# Fitting an antibody to a bacterial DNA alkylation repair enzyme

A surface that mixes lysines and arginines with exposed aromatic and aliphatic side chains poses an awkward problem. A binder has to cover the greasy patches while compensating every charge that it pulls out of water. The target here, a bacterial DNA alkylation repair enzyme, presented such a surface to an antibody Fv.

Target sequence: MGFFANSKHGLAKAFEWSKHENEFIKRAGFVIMAAYGFADKAAGNEVFEQFFPVIEREANDDRIYVKKAVNWTLRNVGKRNVDLKKRAIVVAKRILAINSKSAKWIAKNAINELEKPDVNILNYPRNIYKPALLRVNR

Starting antibody: VH: EVKLVESGGGLVKPGGSLKLSCAASGFDVDDYNMSWIRQTPEKRLEWVATINYLFDDTYYPDSVKGRFTISKDNARNTLYLQMSSLRSGDTALYYCTREDSARNAWDVWGQGTTVTVSS VL: DVLMTQTPLSLPVSLGDQASISCRSSQSLVDDNGVNRLEWYLQKPGQSPKLLIYKASYRYSGVPDRFSGSGSGTDFTLKISRVEAEDLGVYYCFQGLDSPLTFGSGTKLEIK

Modelled complex:
């Protein structure tokens, strides 16, 4: 877990970056939000409900690493608890209706994972897969 | 319907090179973490390489790092393992595997392709 | 490297017996979320390995309920309540937490 994921400044920076024109800066914004989804177990649902409009807004960005990061954010929020899972599926169904290849992929992938009977909030990535962007070890 | 088929194994001399392929069907390789696992003649299983779906980061144990390269071709829906500077210790049956994202475990395995490194 | 030690290396059984296989890791397999990153795979004769158990105790889809995984931290157990002929083969434990990802040496379940 990165210090940005647990900070008000880190989350504000992530929202700022989620609008950025540069693919890799925008990706970093979504990676931080996704990491916040699995890292801050104490945060209330209201924090993560703020992510849904941002996810939906950027779902039509066809750039591959933005698309994957947007999808990862939606799935991680939806895996926090039963209530957020229901909300994430509703959001995914709205995204599915967007006339965009990236939006359709993001939605189908998220629905497929979140509707599995054994999905749970403890589905944390293996340590070796933690994003290099959060832990910068270039 | 979900299936992985490895190919490209064979006999090669020490110091040689070989490229393994793994054709996937029933799913897109770009949507999953994909790995190579090998089984030695002594039946030990060894993790060899992984490519992360999220940003295509690659991961290797030190025993193959710098000699092996995992890659994928999304248009052909195929995973590769480029092996170079082969040693007798690389002799094994090489499996291609898919990691399920909900379980974080290798839920699909191919049948394997044999690499024999012998002088 | 995380060393995975399986015992026994060979487990002869009669059909219908209970079987128990131990796996110990040299380091804790608990991740930052409290999840034990321990998996069990079965390799039947002439086949590739197949996933049985993930996260120490969750059965993969289609795995019979006579298989159960338990344990935490460094000590893990796979139990088969009533061994059937299709359960014969080599069982491998696997830690999926830290690089290099590592397997145990295997336990061969075979008929007496």
């Amino acid at each position: 877990m990165g210090f940005f994921a647990n900070s008000k400044h880190g989350l504000a920076k992530a929202f700022e970056w989620s609008k950025h024109e540069n693919e890799f800066i925008k990706r970093a914004g979504f990676v931080i939000m996704a990491a916040y989804g699995f890292a801050d177990k104490a945060a209330g649902n209201e924090v993560f409900e703020q992510f849904f409009p941002v996810i939906e807004r950027e779902a039509n960005d066809d750039r591959i690493y933005v698309k994957k990061a947007v999808n990862w954010t939606l799935r991680n929020v939806g895996k926090r608890n039963v209530d957020l899972k229901k909300r994430a599926i509703v959001v995914a169904k709205r995204i599915l209706a967007i006339n965009s290849k990236s939006a359709k992929w993001i939605a189908k992938n998220a629905i497929n994972e979140l509707e599995k009977p054994d999905v749970n909030i403890l589905n944390y990535p293996r340590n070796i897969y933690k994003p290099a962007l959060l832990r910068v070890n270039r | 319907e979900v299936k992985l088929v490895e190919s490209g194994g064979g006999l090669v001399k020490p110091g040689g090179s070989l490229k393994l392929s793994c054709a996937a069907s029933g799913f897109d390789v770009d949507d999953y973490n994909m790995s190579w696992i090998r089984q030695t003649p002594e039946k030990r299983l060894e993790w060899v390489a992984t490519i992360n779906y999220l940003f295509d980061d690659t991961y290797y144990p030190d025993s193959v790092k710098g000699r092996f390269t995992i890659s994928k071709d999304n248009a052909r829906n195929t995973l590769y393992l480029q092996m170079s500077s082969l040693r007798s210790g690389d002799t094994a049956l090489y499996y291609c595997t898919r990691e399920d994202s909900a379980r974080n475990a290798w839920d699909v395995w191919g049948q394997g392709t044999t690499v024999t490194v012998s002088s | 490297d995380v060393l995975m030690t399986q015992t026994p290396l060979s487990l002869p059984v009669s059909l219908g017996d209970q079987a128990s296989i131990s796996c110990r890791s040299s380091q804790s397999l608990v991740d930052d979320n409290g999840v034990n990153r321990l998996e069990w795979y079965l390799q039947k004769p002439g086949q590739s390995p197949k996933l049985l158990i993930y996260k120490a105790s969750y059965r993969y889809s289609g795995v019979p309920d006579r298989f159960s995984g338990s344990g935490s931290g460094t000590d893990f157990t796979l139990k088969i309540s009533r061994v059937e002929a299709e359960d014969l083969g080599v069982y491998y434990c696997f830690q999926g937490l830290d690089s290099p990802l590592t397997f145990g040496s295997g336990t061969k379940l075979e008929i007496k």

Both the structures and the changes in binding were computed by modelling each variant's interface, and nothing was measured. Antibody residues are marked heavy or light and numbered sequentially along each chain; unmarked residues belong to the target. Each trial was compared with the template, meaning the best design up to that point.

## Heavy CDR2 and the Lys68 helix

Trial 1 put isoleucine in place of heavy Leu54, a swap predicted to be deleterious. Leucine had rested against both Lys68 and Trp72 of the target, whereas isoleucine kept only Trp72. Branching closer to the backbone may have made it a poorer fit in this setting.

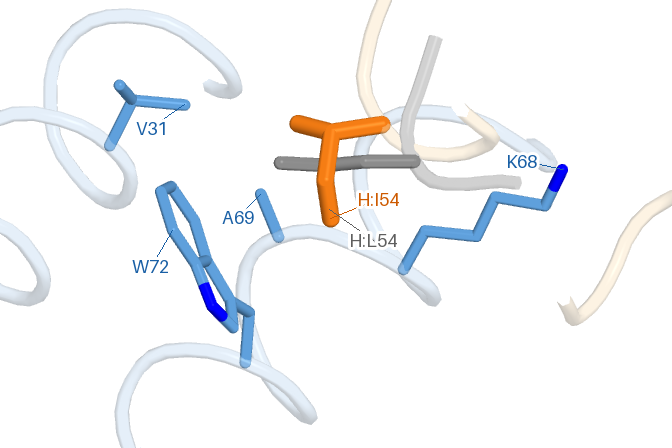
Isoleucine (orange) in place of heavy Leu54 (gray), with target Val31, Lys68, Ala69 and Trp72 in blue. These views use one predicted model apiece and draw its polar contacts as dashes; the discussion ignores those that don't recur across predictions.

## Around Ile128 and Tyr129

Tryptophan in place of light Ser99, in CDR3, was predicted to be strongly deleterious in trial 2. The serine had nestled against Ile128, and the variant could not be placed reliably on the target. A bulky indole probably needed more room than was available.

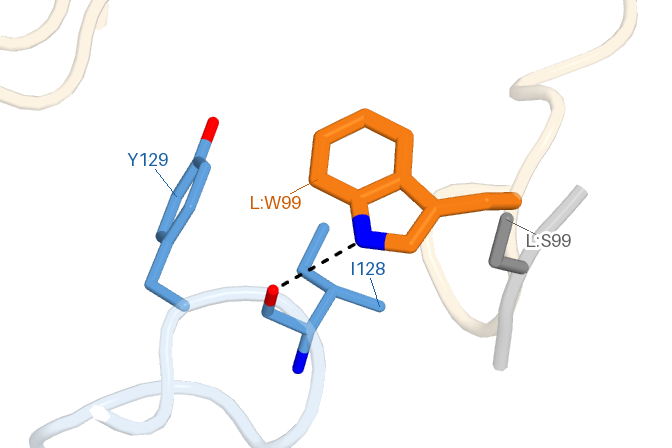
Tryptophan in place of light Ser99, beside target Ile128 and Tyr129.

For trial 3, lysine in place of heavy Asn33 in CDR1, the prediction was severely deleterious. The asparagine had lain against Tyr129. No trustworthy complex emerged, but a long cation may have been unwelcome so near the target's Arg126.

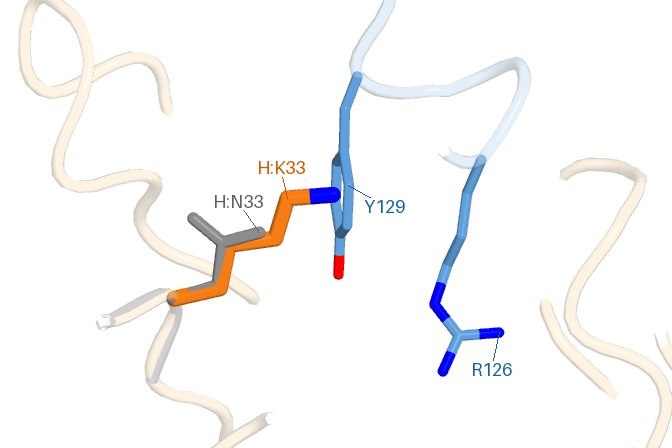
Lysine in place of heavy Asn33, overlaid on the template's pose with target Arg126 and Tyr129.

Trial 4 paired histidine in place of heavy Tyr59 with glutamate in place of light Asn33, and was predicted to be highly deleterious. The tyrosine had covered Ile128 and Tyr129 and hydrogen-bonded to the Ile128 backbone, while the asparagine had touched Tyr124. With the new binding geometry uncertain, neither swap could be singled out.

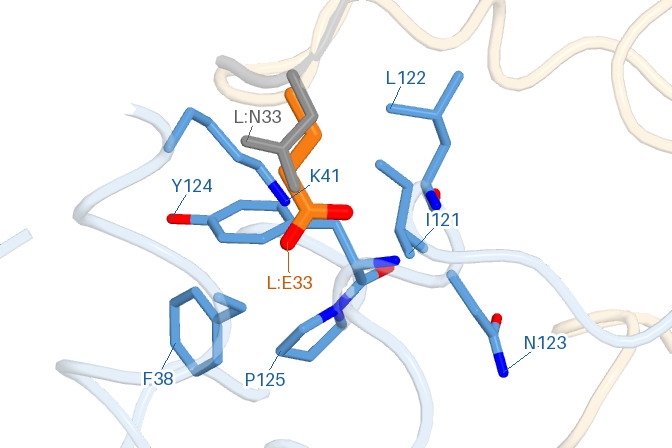
Glutamate in place of light Asn33, overlaid on the template's pose near target Phe38, Lys41 and Tyr124.

## From Glu113 through the Arg126 loop

Glycine in place of heavy Ser101, in CDR3, drew a strongly deleterious prediction in trial 5. Serine had hydrogen-bonded to Glu113 and, through its backbone, to Asn123. The variant had no dependable structure on the target, perhaps because it lost the hydroxyl or the loop's preferred shape.

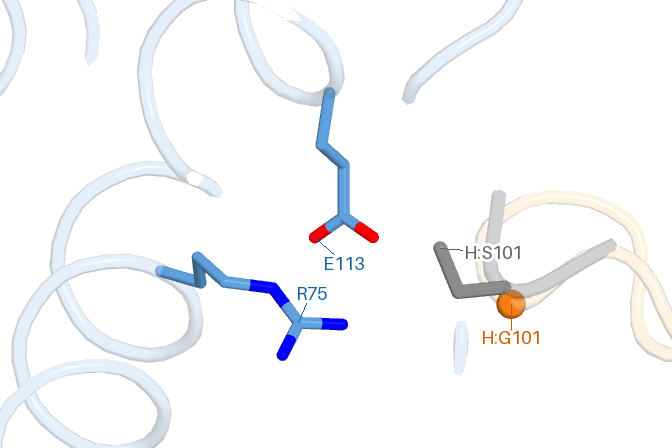
Glycine in place of heavy Ser101, overlaid on the template's pose with target Arg75 and Glu113.

In trial 6, tyrosine in place of light Val35 in CDR1 was predicted to be neutral. Valine had only grazed Leu122, and tyrosine formed a hydrogen bond to Asn120. Such a bond may merely have replaced one to water. The template stayed unchanged.

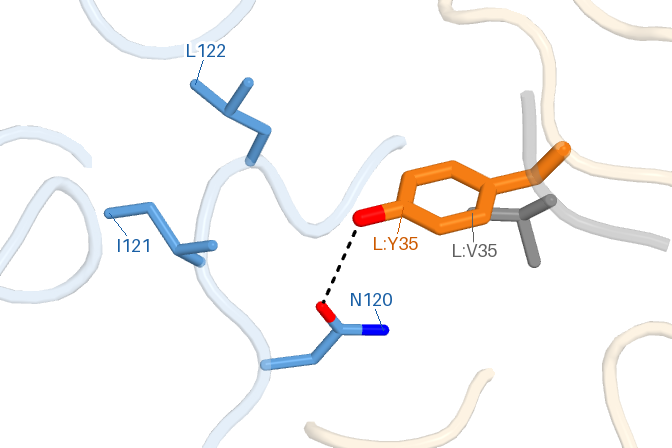
Tyrosine in place of light Val35, beside target Asn120, Ile121 and Leu122.

Trial 7 introduced arginine in place of each of heavy Asn33, heavy Tyr59 and light Leu101, plus asparagine in place of heavy Ser101. The set was predicted to be severely deleterious. The original residues had packed around Ile128 and Tyr129 or bonded to Glu113 and Asn123, and their replacements could not be located with confidence. Crowding cations onto a hydrophobic patch was a plausible cause.

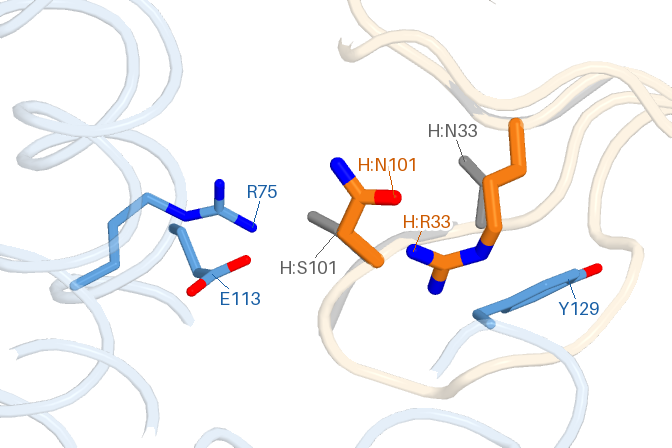
Asparagine in place of heavy Ser101 and arginine in place of heavy Asn33, overlaid on the template's pose with target Arg75, Glu113 and Tyr129.

Trial 8 combined methionine in place of heavy Asn52, leucine in place of heavy Ala102, and glutamine in place of both heavy Asn104 and light Asp98, with a strongly deleterious predicted effect. The first two had only brushed the target, while heavy Asn104 had bonded to Arg126 through its backbone and light Asp98 to Asn127. Every side chain grew, suggesting crowding, although the modelled complex was too uncertain to show it.

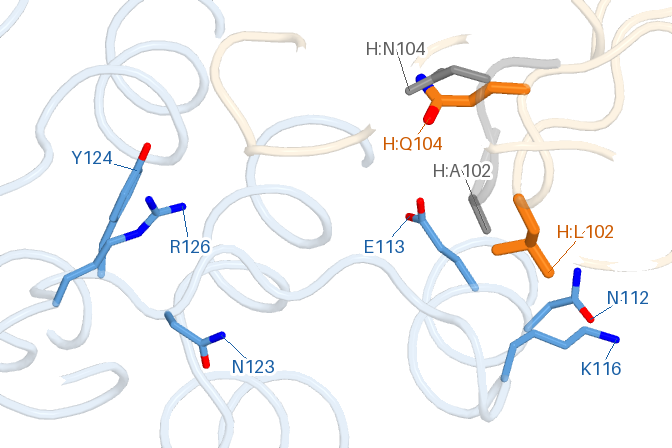
Leucine in place of heavy Ala102 and glutamine in place of heavy Asn104, near target Glu113, Lys116, Asn123 and Arg126.

Tryptophan in place of heavy Glu99, the CDR3 swap of trial 9, was predicted to be highly deleterious. Glutamate had formed a salt bridge with Arg126 and had both packed against and hydrogen-bonded to Tyr129. No convincing arrangement replaced this one, probably because a large neutral ring could not stand in for a carboxylate.

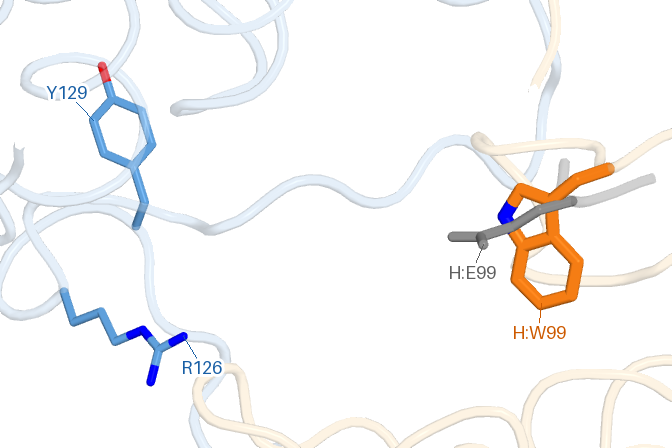
Tryptophan in place of heavy Glu99, with target Arg126 and Tyr129.

Trial 10 put alanine in place of light Arg37 and asparagine in place of light Asp98. Predicted to be beneficial, the pair entered the template. Arginine's hydrogen bond to the Tyr124 backbone disappeared, and alanine made no lasting contact. Aspartate's bond to Asn127 gave way to a faint touch on Ile128.

Elsewhere, heavy Glu99 gained packing against Arg126 and heavy Ser101 against Tyr124, but other contacts were lost, including the salt bridge from heavy Asp56 to Lys68. The contacts alone did not explain the gain. Removing a cation near Arg126 may have helped, though neither swap was tested alone.

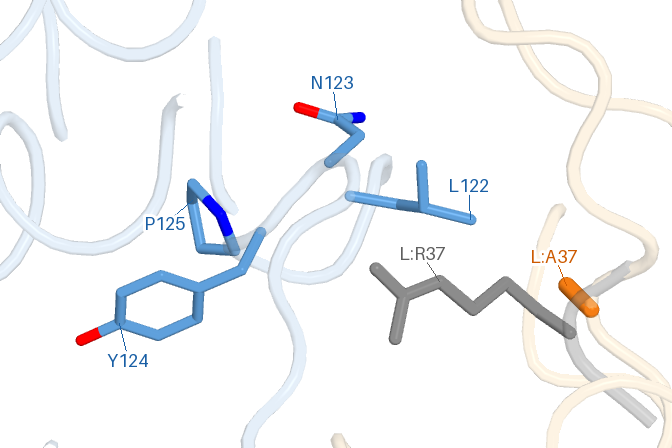
Alanine in place of light Arg37, beside target Leu122, Asn123, Tyr124 and Pro125.

## The Arg75 helix and light CDR1

Trial 11 brought glutamate in place of both heavy Asp31 and heavy Tyr53, isoleucine in place of heavy Leu54, and serine in place of light Asp31. The prediction was beneficial, and all four were carried forward. Heavy Glu53 turned tyrosine's hydrogen bond with Arg75 into a salt bridge, giving up packing on Lys68, and heavy Glu31 added a hydrogen bond to Trp105. Light Ser31, like its predecessor, hardly met the target.

Heavy Ile54 again kept Trp72 and lost Lys68. Since it had been unfavorable alone, the other changes presumably offset its cost or altered its surroundings.

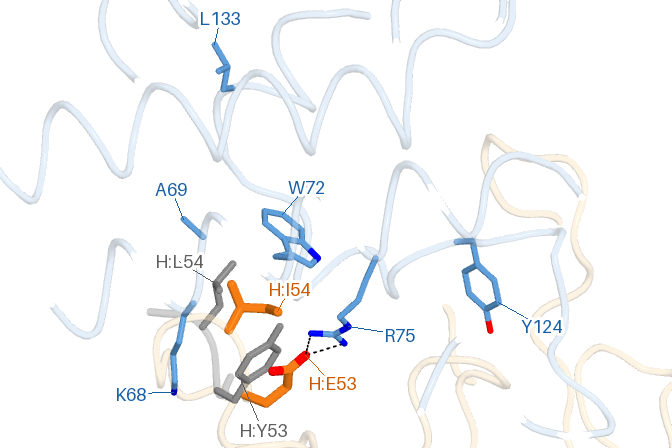
Glutamate in place of heavy Tyr53 and isoleucine in place of heavy Leu54, near target Lys68, Trp72, Arg75 and Leu133.

Arginine in place of light Asn33 and glutamine in place of light Phe94 were together predicted to be strongly deleterious in trial 12. Asparagine had packed against Lys41 and Tyr124. Arginine reached Phe38 and Leu122 but set its charge beside Lys41. Light position 94 stayed in marginal contact with Arg126, yet that arginine lost its bonds to light Glu39 and light Gly96. Repulsion, a disturbed Arg126 site, or both may have outweighed the new packing.

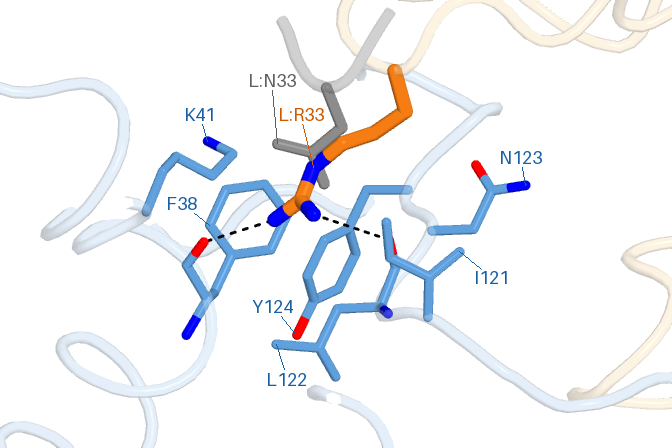
Arginine in place of light Asn33, near target Phe38, Lys41, Leu122 and Tyr124.

## Light CDR3 and the heavy chain loops

In trial 13, aspartate in place of light Gly96 was predicted to be beneficial, and it joined the template. Glycine had offered Arg126 only a backbone hydrogen bond. Aspartate packed against it and formed a salt bridge, likely compensating its charge more fully. Heavy CDR2 also gained packing on Ala132 and Leu133, although contacts from heavy Asp56 to Lys68 and light Asn98 to Asn127, present in the previous template, were lost.

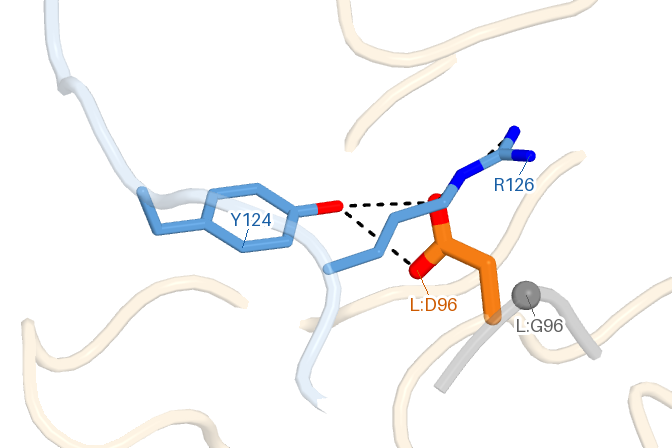
Aspartate in place of light Gly96, with target Tyr124 and Arg126.

Trial 14 used valine in place of heavy Asn33, arginine in place of heavy Thr50, leucine in place of heavy Arg103 and threonine in place of light Asp96. Its predicted effect was severely deleterious. The first two had touched Tyr129, heavy Arg103 had bonded to the Pro117 backbone, and light Asp96 had paired with Arg126. The variant's placement was unresolved, but removing an acid and adding an arginine in this region probably suited it poorly.

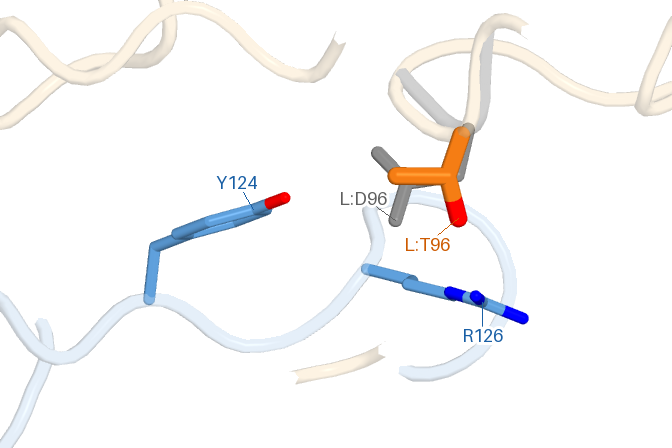
Threonine in place of light Asp96, overlaid on the template's pose with target Tyr124 and Arg126.

With tyrosine in place of heavy Glu53, valine in place of heavy Ile54, alanine in place of light Ser31 and glycine in place of light Asp96, trial 15 was predicted to be highly deleterious. The acids' salt bridges to Arg75 and Arg126 reverted to hydrogen bonds, and valine held Trp72 but lost Leu133. New contacts, including alanine's with Tyr124, apparently could not compensate. Given trial 13, losing light Asp96 likely contributed.

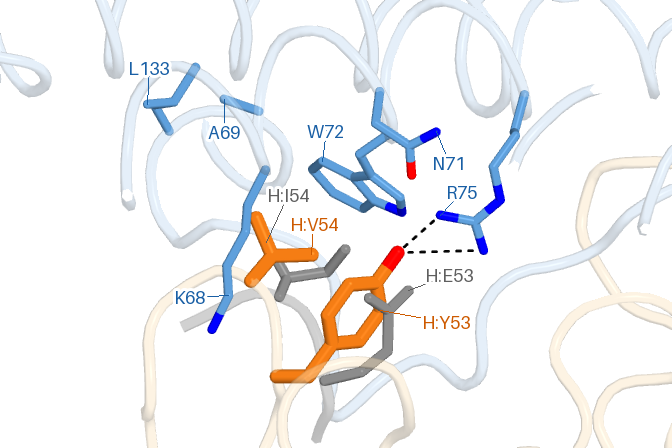
Valine in place of heavy Ile54 and tyrosine in place of heavy Glu53, near target Lys68, Trp72, Arg75 and Leu133.

Threonine in place of light Leu97 was predicted to be beneficial in trial 16 and was kept. Both residues hydrogen-bonded to Asn127 through the backbone, so the local contacts offered no explanation. New packing of heavy Asn52 on Leu133 and light Lys55 on Leu122 suggested an indirect effect on how the antibody sat.

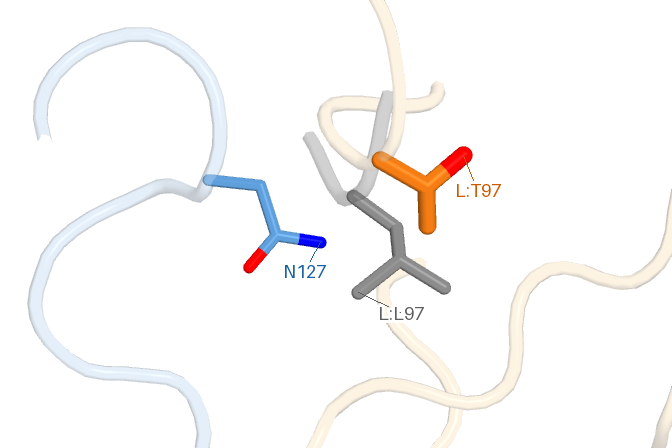
Threonine in place of light Leu97, beside target Asn127.

## The whole interface

Trial 16 gave the best design, with predicted binding far better than at the start. It carried heavy Glu31, Glu53 and Ile54, together with light Ser31, Ala37, Asp96, Thr97 and Asn98.

Final antibody: VH: EVKLVESGGGLVKPGGSLKLSCAASGFDVDEYNMSWIRQTPEKRLEWVATINEIFDDTYYPDSVKGRFTISKDNARNTLYLQMSSLRSGDTALYYCTREDSARNAWDVWGQGTTVTVSS VL: DVLMTQTPLSLPVSLGDQASISCRSSQSLVSDNGVNALEWYLQKPGQSPKLLIYKASYRYSGVPDRFSGSGSGTDFTLKISRVEAEDLGVYYCFQDTNSPLTFGSGTKLEIK

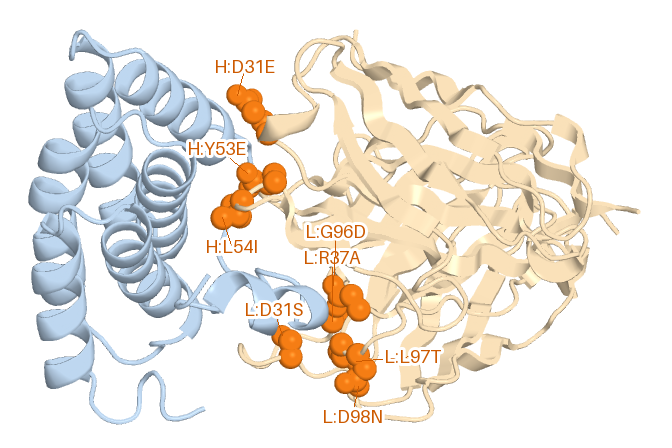
The final complex, with the target in pale blue, the antibody in pale orange and the changed side chains as orange spheres.

The predictions favored acids aimed at particular target cations. Heavy Glu99, light Glu39 and light Asp96 surrounded Arg126, and single swaps supported the first and last of these. Further out, heavy Glu53 met Arg75, heavy Asp30 met Lys68, heavy Asp100 met Lys116, light Asp32 met Lys130, and heavy Asp57 met Arg135 and Arg138.

Between these charges, the favored design kept aromatic and aliphatic side chains: heavy Trp47, heavy Tyr59 and light Leu101 around Ile128, heavy Ile54 against Trp72 and Leu133, and heavy Phe55 against Val31 and Tyr65. Serine was preferred to glycine at heavy position 101 and to tryptophan at light position 99. The predictions argued against adding bulk or positive charge around Arg126, Ile128 and Tyr129, and against removing the acids that held Arg126.